Side-chain replacements in an antibody Fv modelled against YaaA

A glycine just beyond the end of a helix marked the site on YaaA, an S4 domain-containing protein from the Terrabacteria group. Its loop was flanked by a lysine, a nonpolar helical patch and several acidic residues. All structures and effects on binding came from computer prediction, and none was measured.

Target sequence: MKITTPYITLQQLLKLEGIVSSGGIVKAFLLEEKVYVNQERETRRGRKLYPGDHVTYDEYDLWIEAEEQHES

Starting Fv: VH: QVQLQESGPGLVKPSETLSVTCTVSGGSKITRFRGYGWIRQPPGKGLEWIGSIIGLEITYYNPSLKSRVTISVDTSKNQFSLKLSSVTAADTAVYYCARLRFAFLDPGSSPVGYYFEHWGQGTLVTVSS VL: DIQMTQSPSTLSASVGDSVTITCRASQSISSLLAWYQQKPGKAPKLLIYKASTLRSGVPSRFSGSGSGTEFTLTISSLQPDDFATYYCQQAYSNVATFGQGTKLEIK

Co-folded model of the target and the binder:
């Protein structure tokens, strides 16, 4: 997952990857499903994810990367 | 790894109801956090979306089939089912079940649509007199 | 309904060729387009979503591009395993629609 901001939240990642149907269910999802950030279970939807962070859930194995900006 | 498997009648008589069941397995369960769908393909022809169920309750159906289609879920059996009433020869097809990946315009919005990420192997249902 | 039109309907090519398949939408769908590969007797496989994002495990010789109403799937350096039928699908609405398919045949 490439990002142009300093970070994204775990909720934003789950929506952007299409893993959940809406933001409204993410809190319940994280409590009932096993999502890991850097191999530790994470239940906070507001967890900040920086370049180099690793998120795993089910078949998803996602690395956060900084997108290189092309200057004109 | 999620696995989906269709189970259907093989043969259905015209005017009757076609019923296909999808069993979810491979360590995955049917949950309110996901979406599930049905797609069919007549022999030698293209893909046609039939309908989807989101969060175990919200259903969307192909407008051309909407009056004849019902999707239901049985979480205790880890299954979801398709019923298509009043069938004709035009309903002869391979029926696929799928689990969805949601599509967003941006992370702050509600989902607008979906992709079909995981598919069953398909089951042929023939409508014949 | 958002209609999806693929071209060509059939494409003949040789191993090692590069090919492009086009999909057009009847209205703007932003970048919310998928490409599927289907081999005879098998279920479709999702290759690309969001117009250009490869699904995990899909070879890098597959690439997608486009936004709005016009989209392309490019397969560089065709392998024997790539001869199949390809479908596009819009994900811009809750009423999913597919293109009619493009059959990629060995020359």
């Amino acid at each position: 997952m490439k990002i142009t901001t300093p970070y994204i939240t775990l909720q934003q990642l789950l929506k952007l990857e299409g893993i959940v149907s809406s933001g409204g269910i993410v809190k319940a999802f994280l409590l009932e499903e096993k999502v890991y950030v850097n191999q530790e279970r994470e239940t906070r939807r507001g967890r900040k994810l920086y370049p180099g962070d690793h998120v795993t859930y089910d078949e998803y194995d996602l690395w956060i990367e900084a997108e290189e900006q092309h200057e004109s | 790894q999620v696995q989906l498997q269709e189970s259907g009648p093989g043969l259905v008589k015209p005017s009757e109801t076609l019923s296909v069941t999808c069993t979810v397995s491979g360590g995955s369960k049917i949950t309110r956090f996901r979406g599930y769908g049905w797609i069919r393909q007549p022999p030698g022809k293209g893909l046609e979306w039939i309908g989807s169920i989101i969060g175990l309750e919200i259903t969307y159906y192909n407008p051309s089939l909407k009056s004849r289609v019902t999707i239901s879920v049985d979480t205790s059996k880890n299954q979801f089912s398709l019923k298509l009433s009043s069938v004709t020869a035009a309903d002869t097809a391979v029926y696929y079940c799928a689990r969805l990946r949601f599509a967003f315009l941006d992370p702050g919005s509600s989902p607008v649509g979906y992709y079909f990420e995981h598919w069953g192997q398909g089951t042929l249902v023939t409508v014949s007199s | 309904d958002i209609q999806m039109t693929q071209s060509p309907s059939t494409l003949s090519a040789s191993v090692g060729d590069s090919v492009t398949i086009t999909c057009r939408a009847s209205q703007s769908i932003s970048s919310l387009l998928a490409w599927y590969q289907q081999k005879p007797g098998k279920a479709p496989k999702l290759l690309i979503y969001k117009a250009s994002t490869l699904r995990s495990g899909v070879p890098s010789r597959f690439s997608g591009s486009g936004s709005g109403t016009e989209f392309t799937l490019t397969i560089s350096s065709l392998q024997p395993d790539d001869f199949a039928t390809y479908y596009c699908q819009q994900a811009y609405s809750n009423v999913a629609t597919f293109g009619q398919g493009t059959k990629l045949e060995i020359k």

HC and LC denote the antibody's heavy and light chains, each numbered sequentially as shown. Every trial altered the working design, the best one found up to that point.

The first trial, HC F102L in CDR-H3, was predicted to impair binding. The phenylalanine had rested against target G18, V20 and S21, with a backbone-to-backbone hydrogen bond to G18. The leucine variant could not be placed reliably, which suggested that nonpolar character alone was insufficient here.

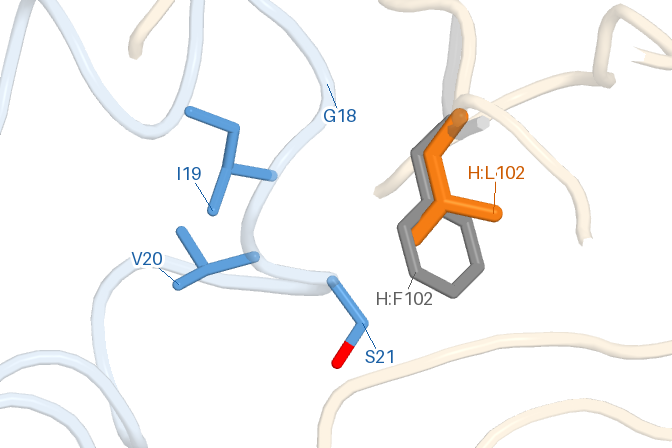
HC F102L beside target G18, I19, V20 and S21, with the old side chain gray, the new one orange and target residues blue. Only one of the repeated predictions is pictured each time, with dashes for its possible hydrogen bonds; the description keeps to bonds found in a majority of the models.

With HC R32H in CDR-H1, the Fv was expected to be a weaker binder. The arginine had formed a salt bridge with target E32. Histidine is shorter and mostly uncharged, so it probably could not sustain that pairing, although the resulting complex was too uncertain to show this.

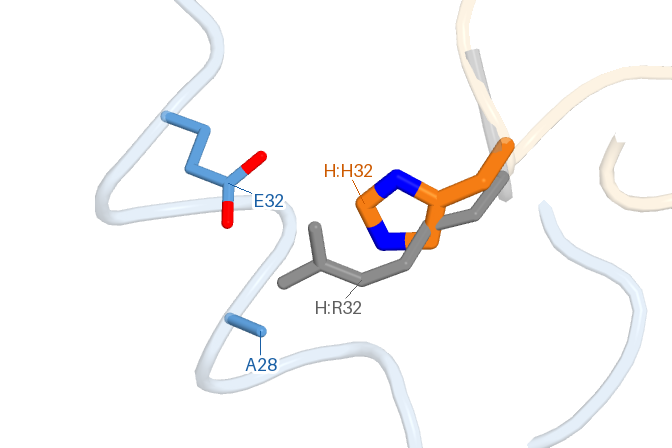
HC R32H with target A28 and E32.

HC F33I, at the next position, was predicted to impair binding. The phenylalanine had lain on a helical patch formed by target I25, A28, F29 and E32. No dependable arrangement emerged for isoleucine, whose branched shape may cover this surface less well than a flat ring.

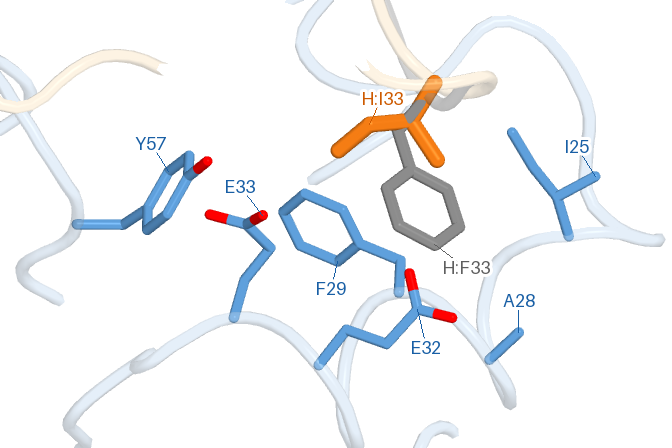
HC F33I with target I25, A28, F29, E32, E33 and Y57.

HC G108N in CDR-H3 left predicted binding essentially unchanged and was not kept. The glycine had only grazed target K15, and the asparagine made similarly faint contact with Q12 and K15. This peripheral position seemed to have room for a side chain without gaining from it.

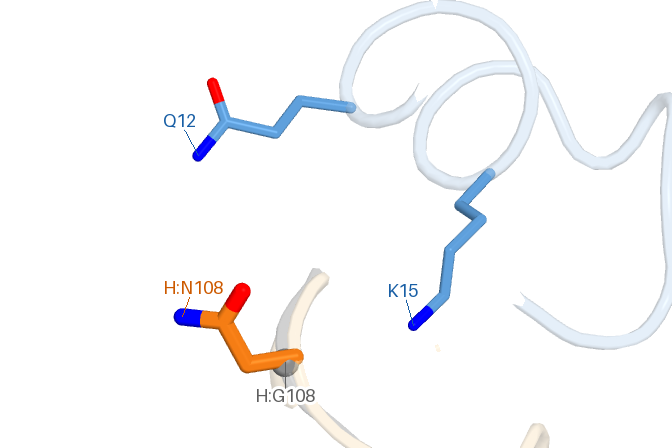
HC G108N with target Q12 and K15.

The HC F33S variant was expected to be a weaker binder. A small polar serine offers little to the nonpolar surface of target I25, A28 and F29, which the ring had covered. Its position on the target was uncertain, so lost packing was only the likely cause.

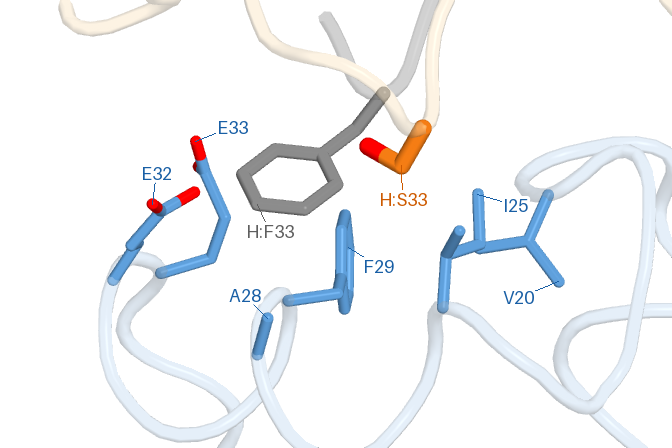
HC F33S with target V20, I25, A28, F29, E32 and E33.

HC D106S in CDR-H3 was predicted to improve binding greatly and entered the working design. The aspartate had made no consistent contact, and the serine merely brushed target L16. The gains appeared elsewhere: HC R34 formed a hydrogen bond with target Y57, and HC F104 settled against target S21 and S22. Removing a negative charge may have favored the approach to an acidic site or let the loop sit differently, but direct contacts did not explain the effect.

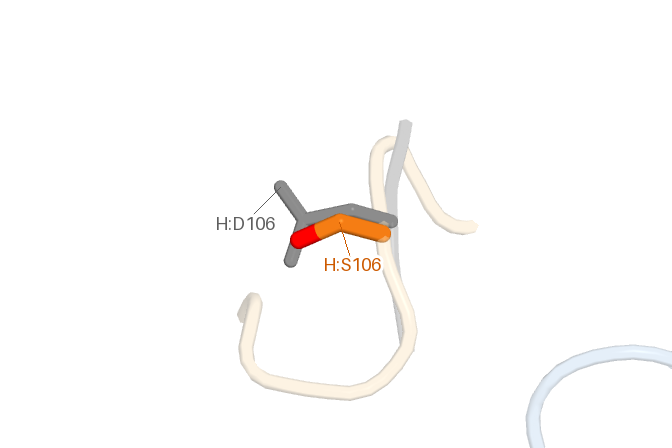
HC D106S, with no target residue near enough to be drawn.

LC K50M in CDR-L2 was predicted to impair binding severely. The lysine had made only glancing contact with target L16, too little to account for the result, and the variant had no well-defined binding mode. Methionine is nearly as long but uncharged, so the lysine's amino group may have mattered.

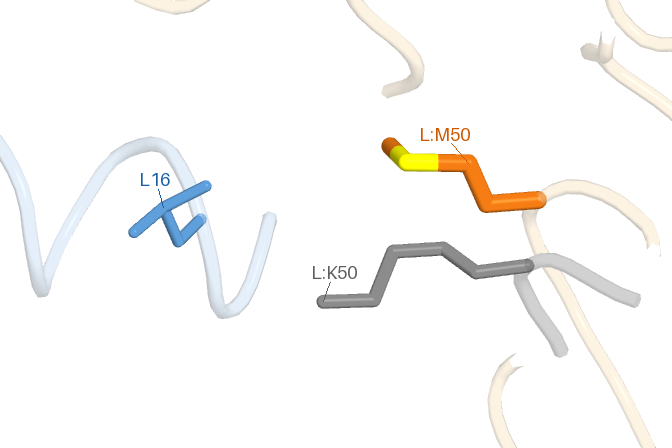
LC K50M with target L16.

An Fv carrying HC R32N was expected to be a much weaker binder. Asparagine has neither the reach nor the charge that arginine had used to pair with target E32. As with histidine, the model could not settle on a complex.

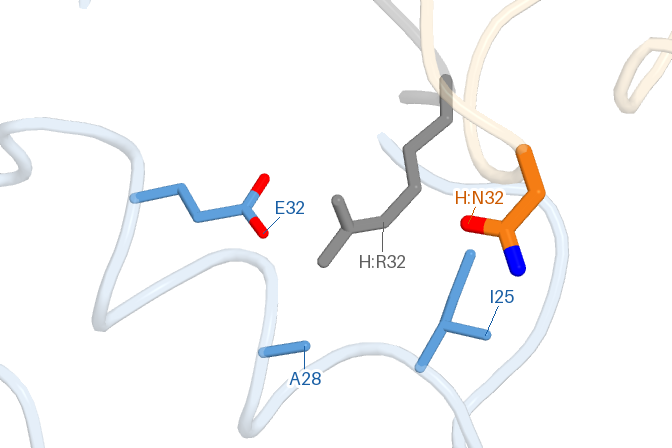
HC R32N with target I25, A28 and E32.

For HC R34D in CDR-H1, the prediction was a large impairment of binding. The arginine had made a hydrogen bond to target Y57 and a salt bridge to D58. Aspartate would exchange that attraction for likely repulsion, though the variant's placement was too doubtful to confirm it.

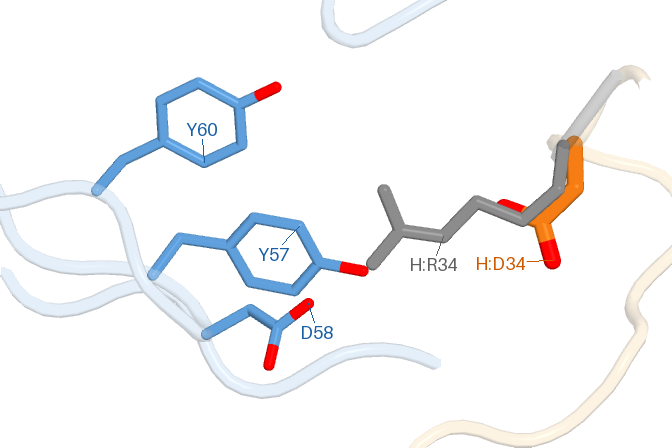
HC R34D with target Y57, D58 and Y60.

HC R99H in CDR-H3 had little effect on predicted binding and was set aside. Salt bridges to target D58 and E59 gave way to light contact with E59 and Y60. HC H118 also lost its contacts with target E59, and HC R34 its hydrogen bond to target Y57. However, HC R34 gained a salt bridge to target E59, and HC V2 came to rest against the same residue, which may have offset the losses.

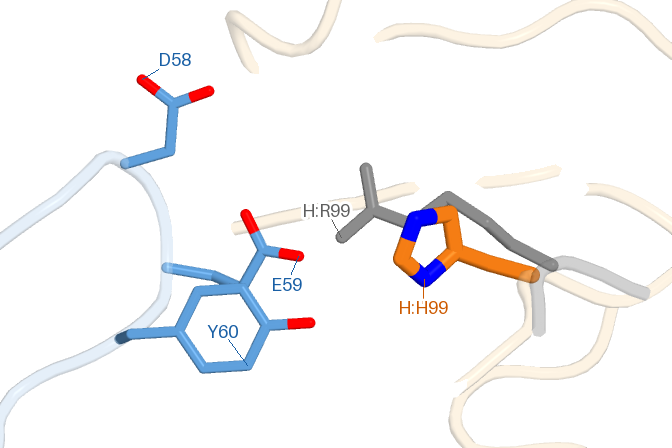
HC R99H with target D58, E59 and Y60.

HC F33W was expected to give a far weaker binder. In the working design, the phenylalanine contacted target I25, A28, F29, E32 and E33, and tryptophan kept all of these except A28. That modest difference did not fully explain so large an effect. Together with the isoleucine and serine results, it suggested a close fit to phenylalanine's size and shape.

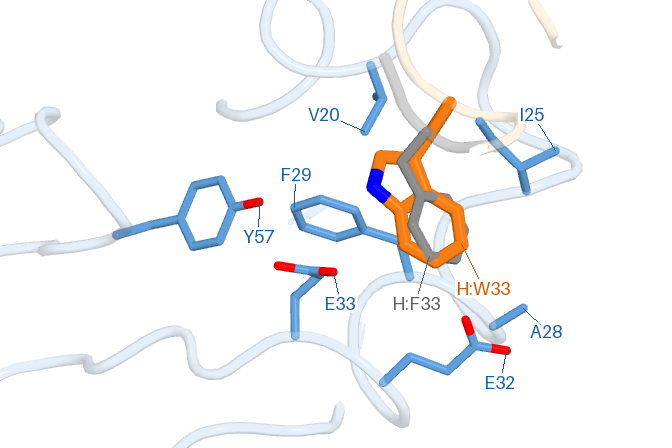
HC F33W with target V20, I25, A28, F29, E32, E33 and Y57.

Removing a side chain through HC F102G was predicted to impair binding sharply. The packing and the backbone hydrogen bond to target G18 were reduced to faint contact with G18 and I19. HC F104 also left target S21 and S22, and HC P107 lost its backbone hydrogen bond to target K15. The ring therefore appeared to help position neighboring parts of CDR-H3.

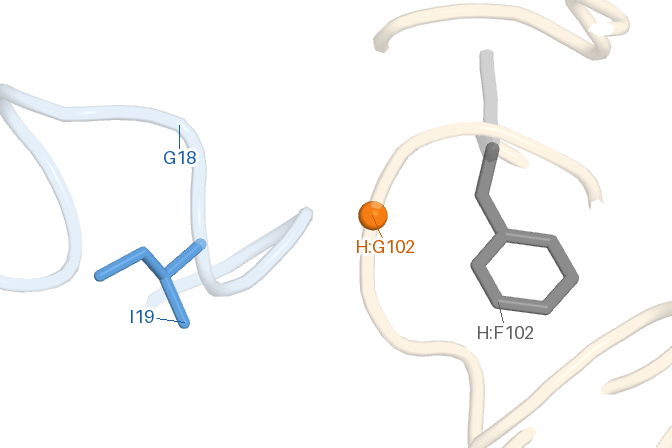
HC F102G with target G18 and I19, showing the old binder superposed on the new pose.

The HC R32Y variant was expected to be a considerably weaker binder, and its contacts could not be assigned with confidence. Tyrosine is long and can donate a hydrogen bond, but it cannot form a salt bridge with target E32. As with histidine and asparagine, the missing positive charge was a plausible cause.

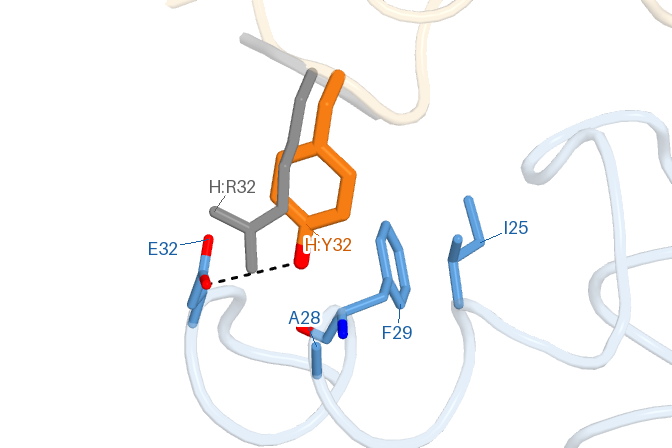
HC R32Y with target I25, A28, F29 and E32.

HC R101W in CDR-H3 was predicted to impair binding heavily. The arginine had engaged target E17 through both a salt bridge and a hydrogen bond to its backbone, while lying against G18 and Y60. No credible complex was obtained with tryptophan, a rigid, neutral side chain that presumably could not combine these roles.

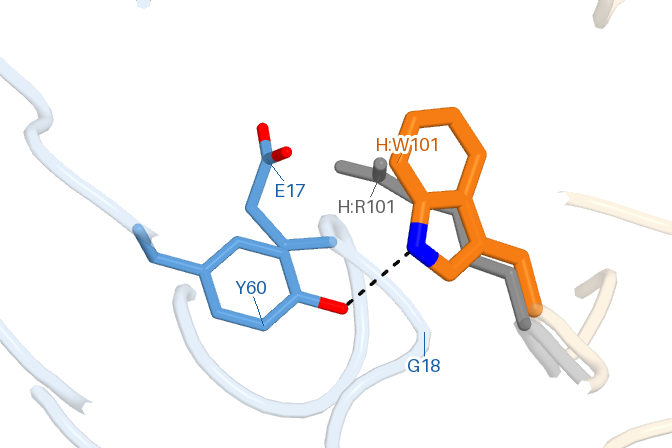
HC R101W with target E17, G18 and Y60.

With HC V in place of arginine, the HC R34V variant was expected to be a much weaker binder. The bonds to target Y57 and D58 disappeared, and valine made no lasting contact. Since this replacement added no negative charge, losing the arginine's interactions seemed enough to cause harm, and probably contributed with aspartate too.

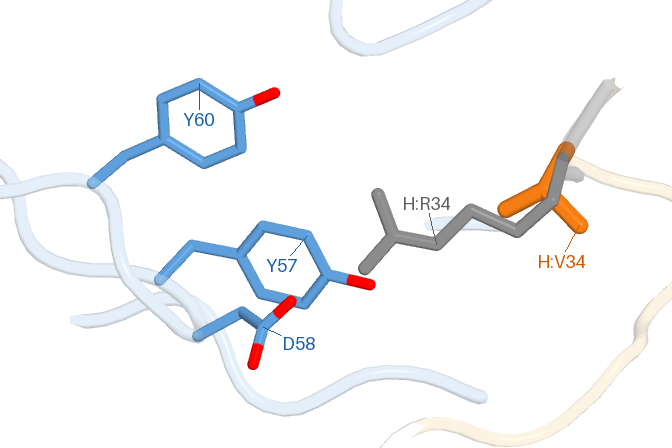
HC R34V with target Y57, D58 and Y60.

HC F102H was predicted to impair binding substantially. Histidine nevertheless kept the backbone hydrogen bond to target G18 and the packing against G18, V20 and S21. Elsewhere, HC R34 moved its hydrogen bond from target Y57 to Y60, and HC F104 lost contact with target S21. These shifts explained little, but the leucine, glycine and histidine results all fitted a preference for a flat, nonpolar ring.

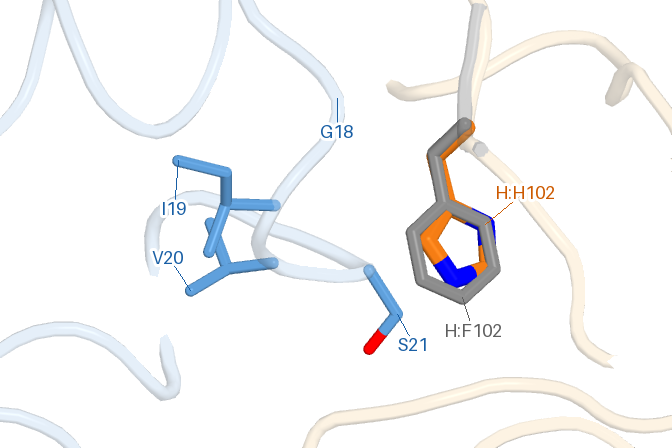
HC F102H with target G18, I19, V20 and S21.

HC P111N in CDR-H3 was expected to produce a far stronger binder and was kept. The proline had pressed against target S21 and S22, whereas the asparagine only skimmed S21, so its own contacts did not account for the gain. Proline restricts the backbone, and replacing it may have let the loop adopt a better-fitting shape.

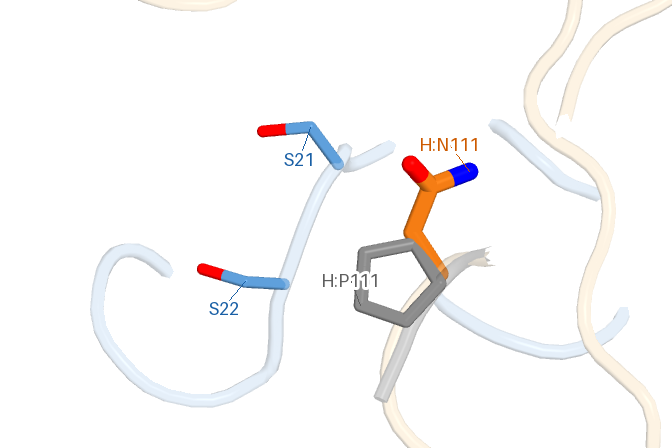
HC P111N with target S21 and S22.

The best design overall carried HC D106S/P111N. It was expected to be a much stronger binder than the starting Fv, and its interface was modelled with confidence.

Final Fv: VH: QVQLQESGPGLVKPSETLSVTCTVSGGSKITRFRGYGWIRQPPGKGLEWIGSIIGLEITYYNPSLKSRVTISVDTSKNQFSLKLSSVTAADTAVYYCARLRFAFLSPGSSNVGYYFEHWGQGTLVTVSS VL: DIQMTQSPSTLSASVGDSVTITCRASQSISSLLAWYQQKPGKAPKLLIYKASTLRSGVPSRFSGSGSGTEFTLTISSLQPDDFATYYCQQAYSNVATFGQGTKLEIK

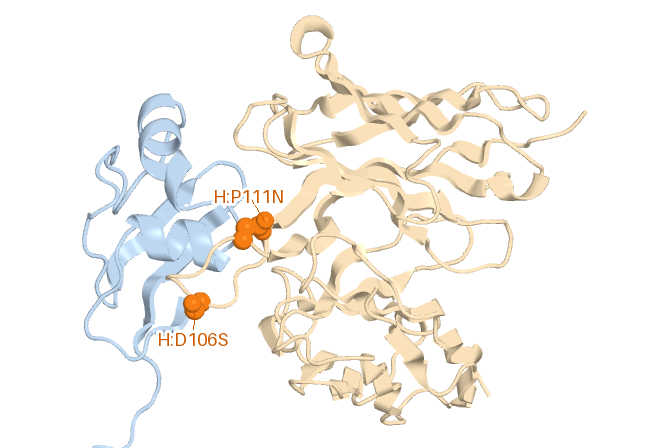
The whole final complex, with the target pale blue, the binder pale orange and side chains that differ from the start as orange spheres.

Against this target, the predictions favored long, positively charged side chains facing the acidic residues: HC R32 at target E32, HC R34 at target D58 and Y57, and HC R101 at target E17. HC R99 also paired with target D58 and E59, but histidine was tolerated there. Lysine was preferred to methionine at LC position 50, and in the final complex it formed a hydrogen bond with the backbone of target L16.

Phenylalanine was favored at HC position 33, on the helical patch around target I25, A28 and F29, and at HC position 102, against target G18, V20 and S21. HC F104 extended the packing to target K15 and S22, although it was never varied. The predictions argued against neutralizing or reversing the charges at HC R32, R34 and R101, and against smaller or more polar residues at HC F33 and F102 or a bulkier ring at HC F33. The computed gains came instead from small, neutral polar residues at HC positions 106 and 111, where aspartate and proline were less favorable and where the replacements themselves made little contact with the target.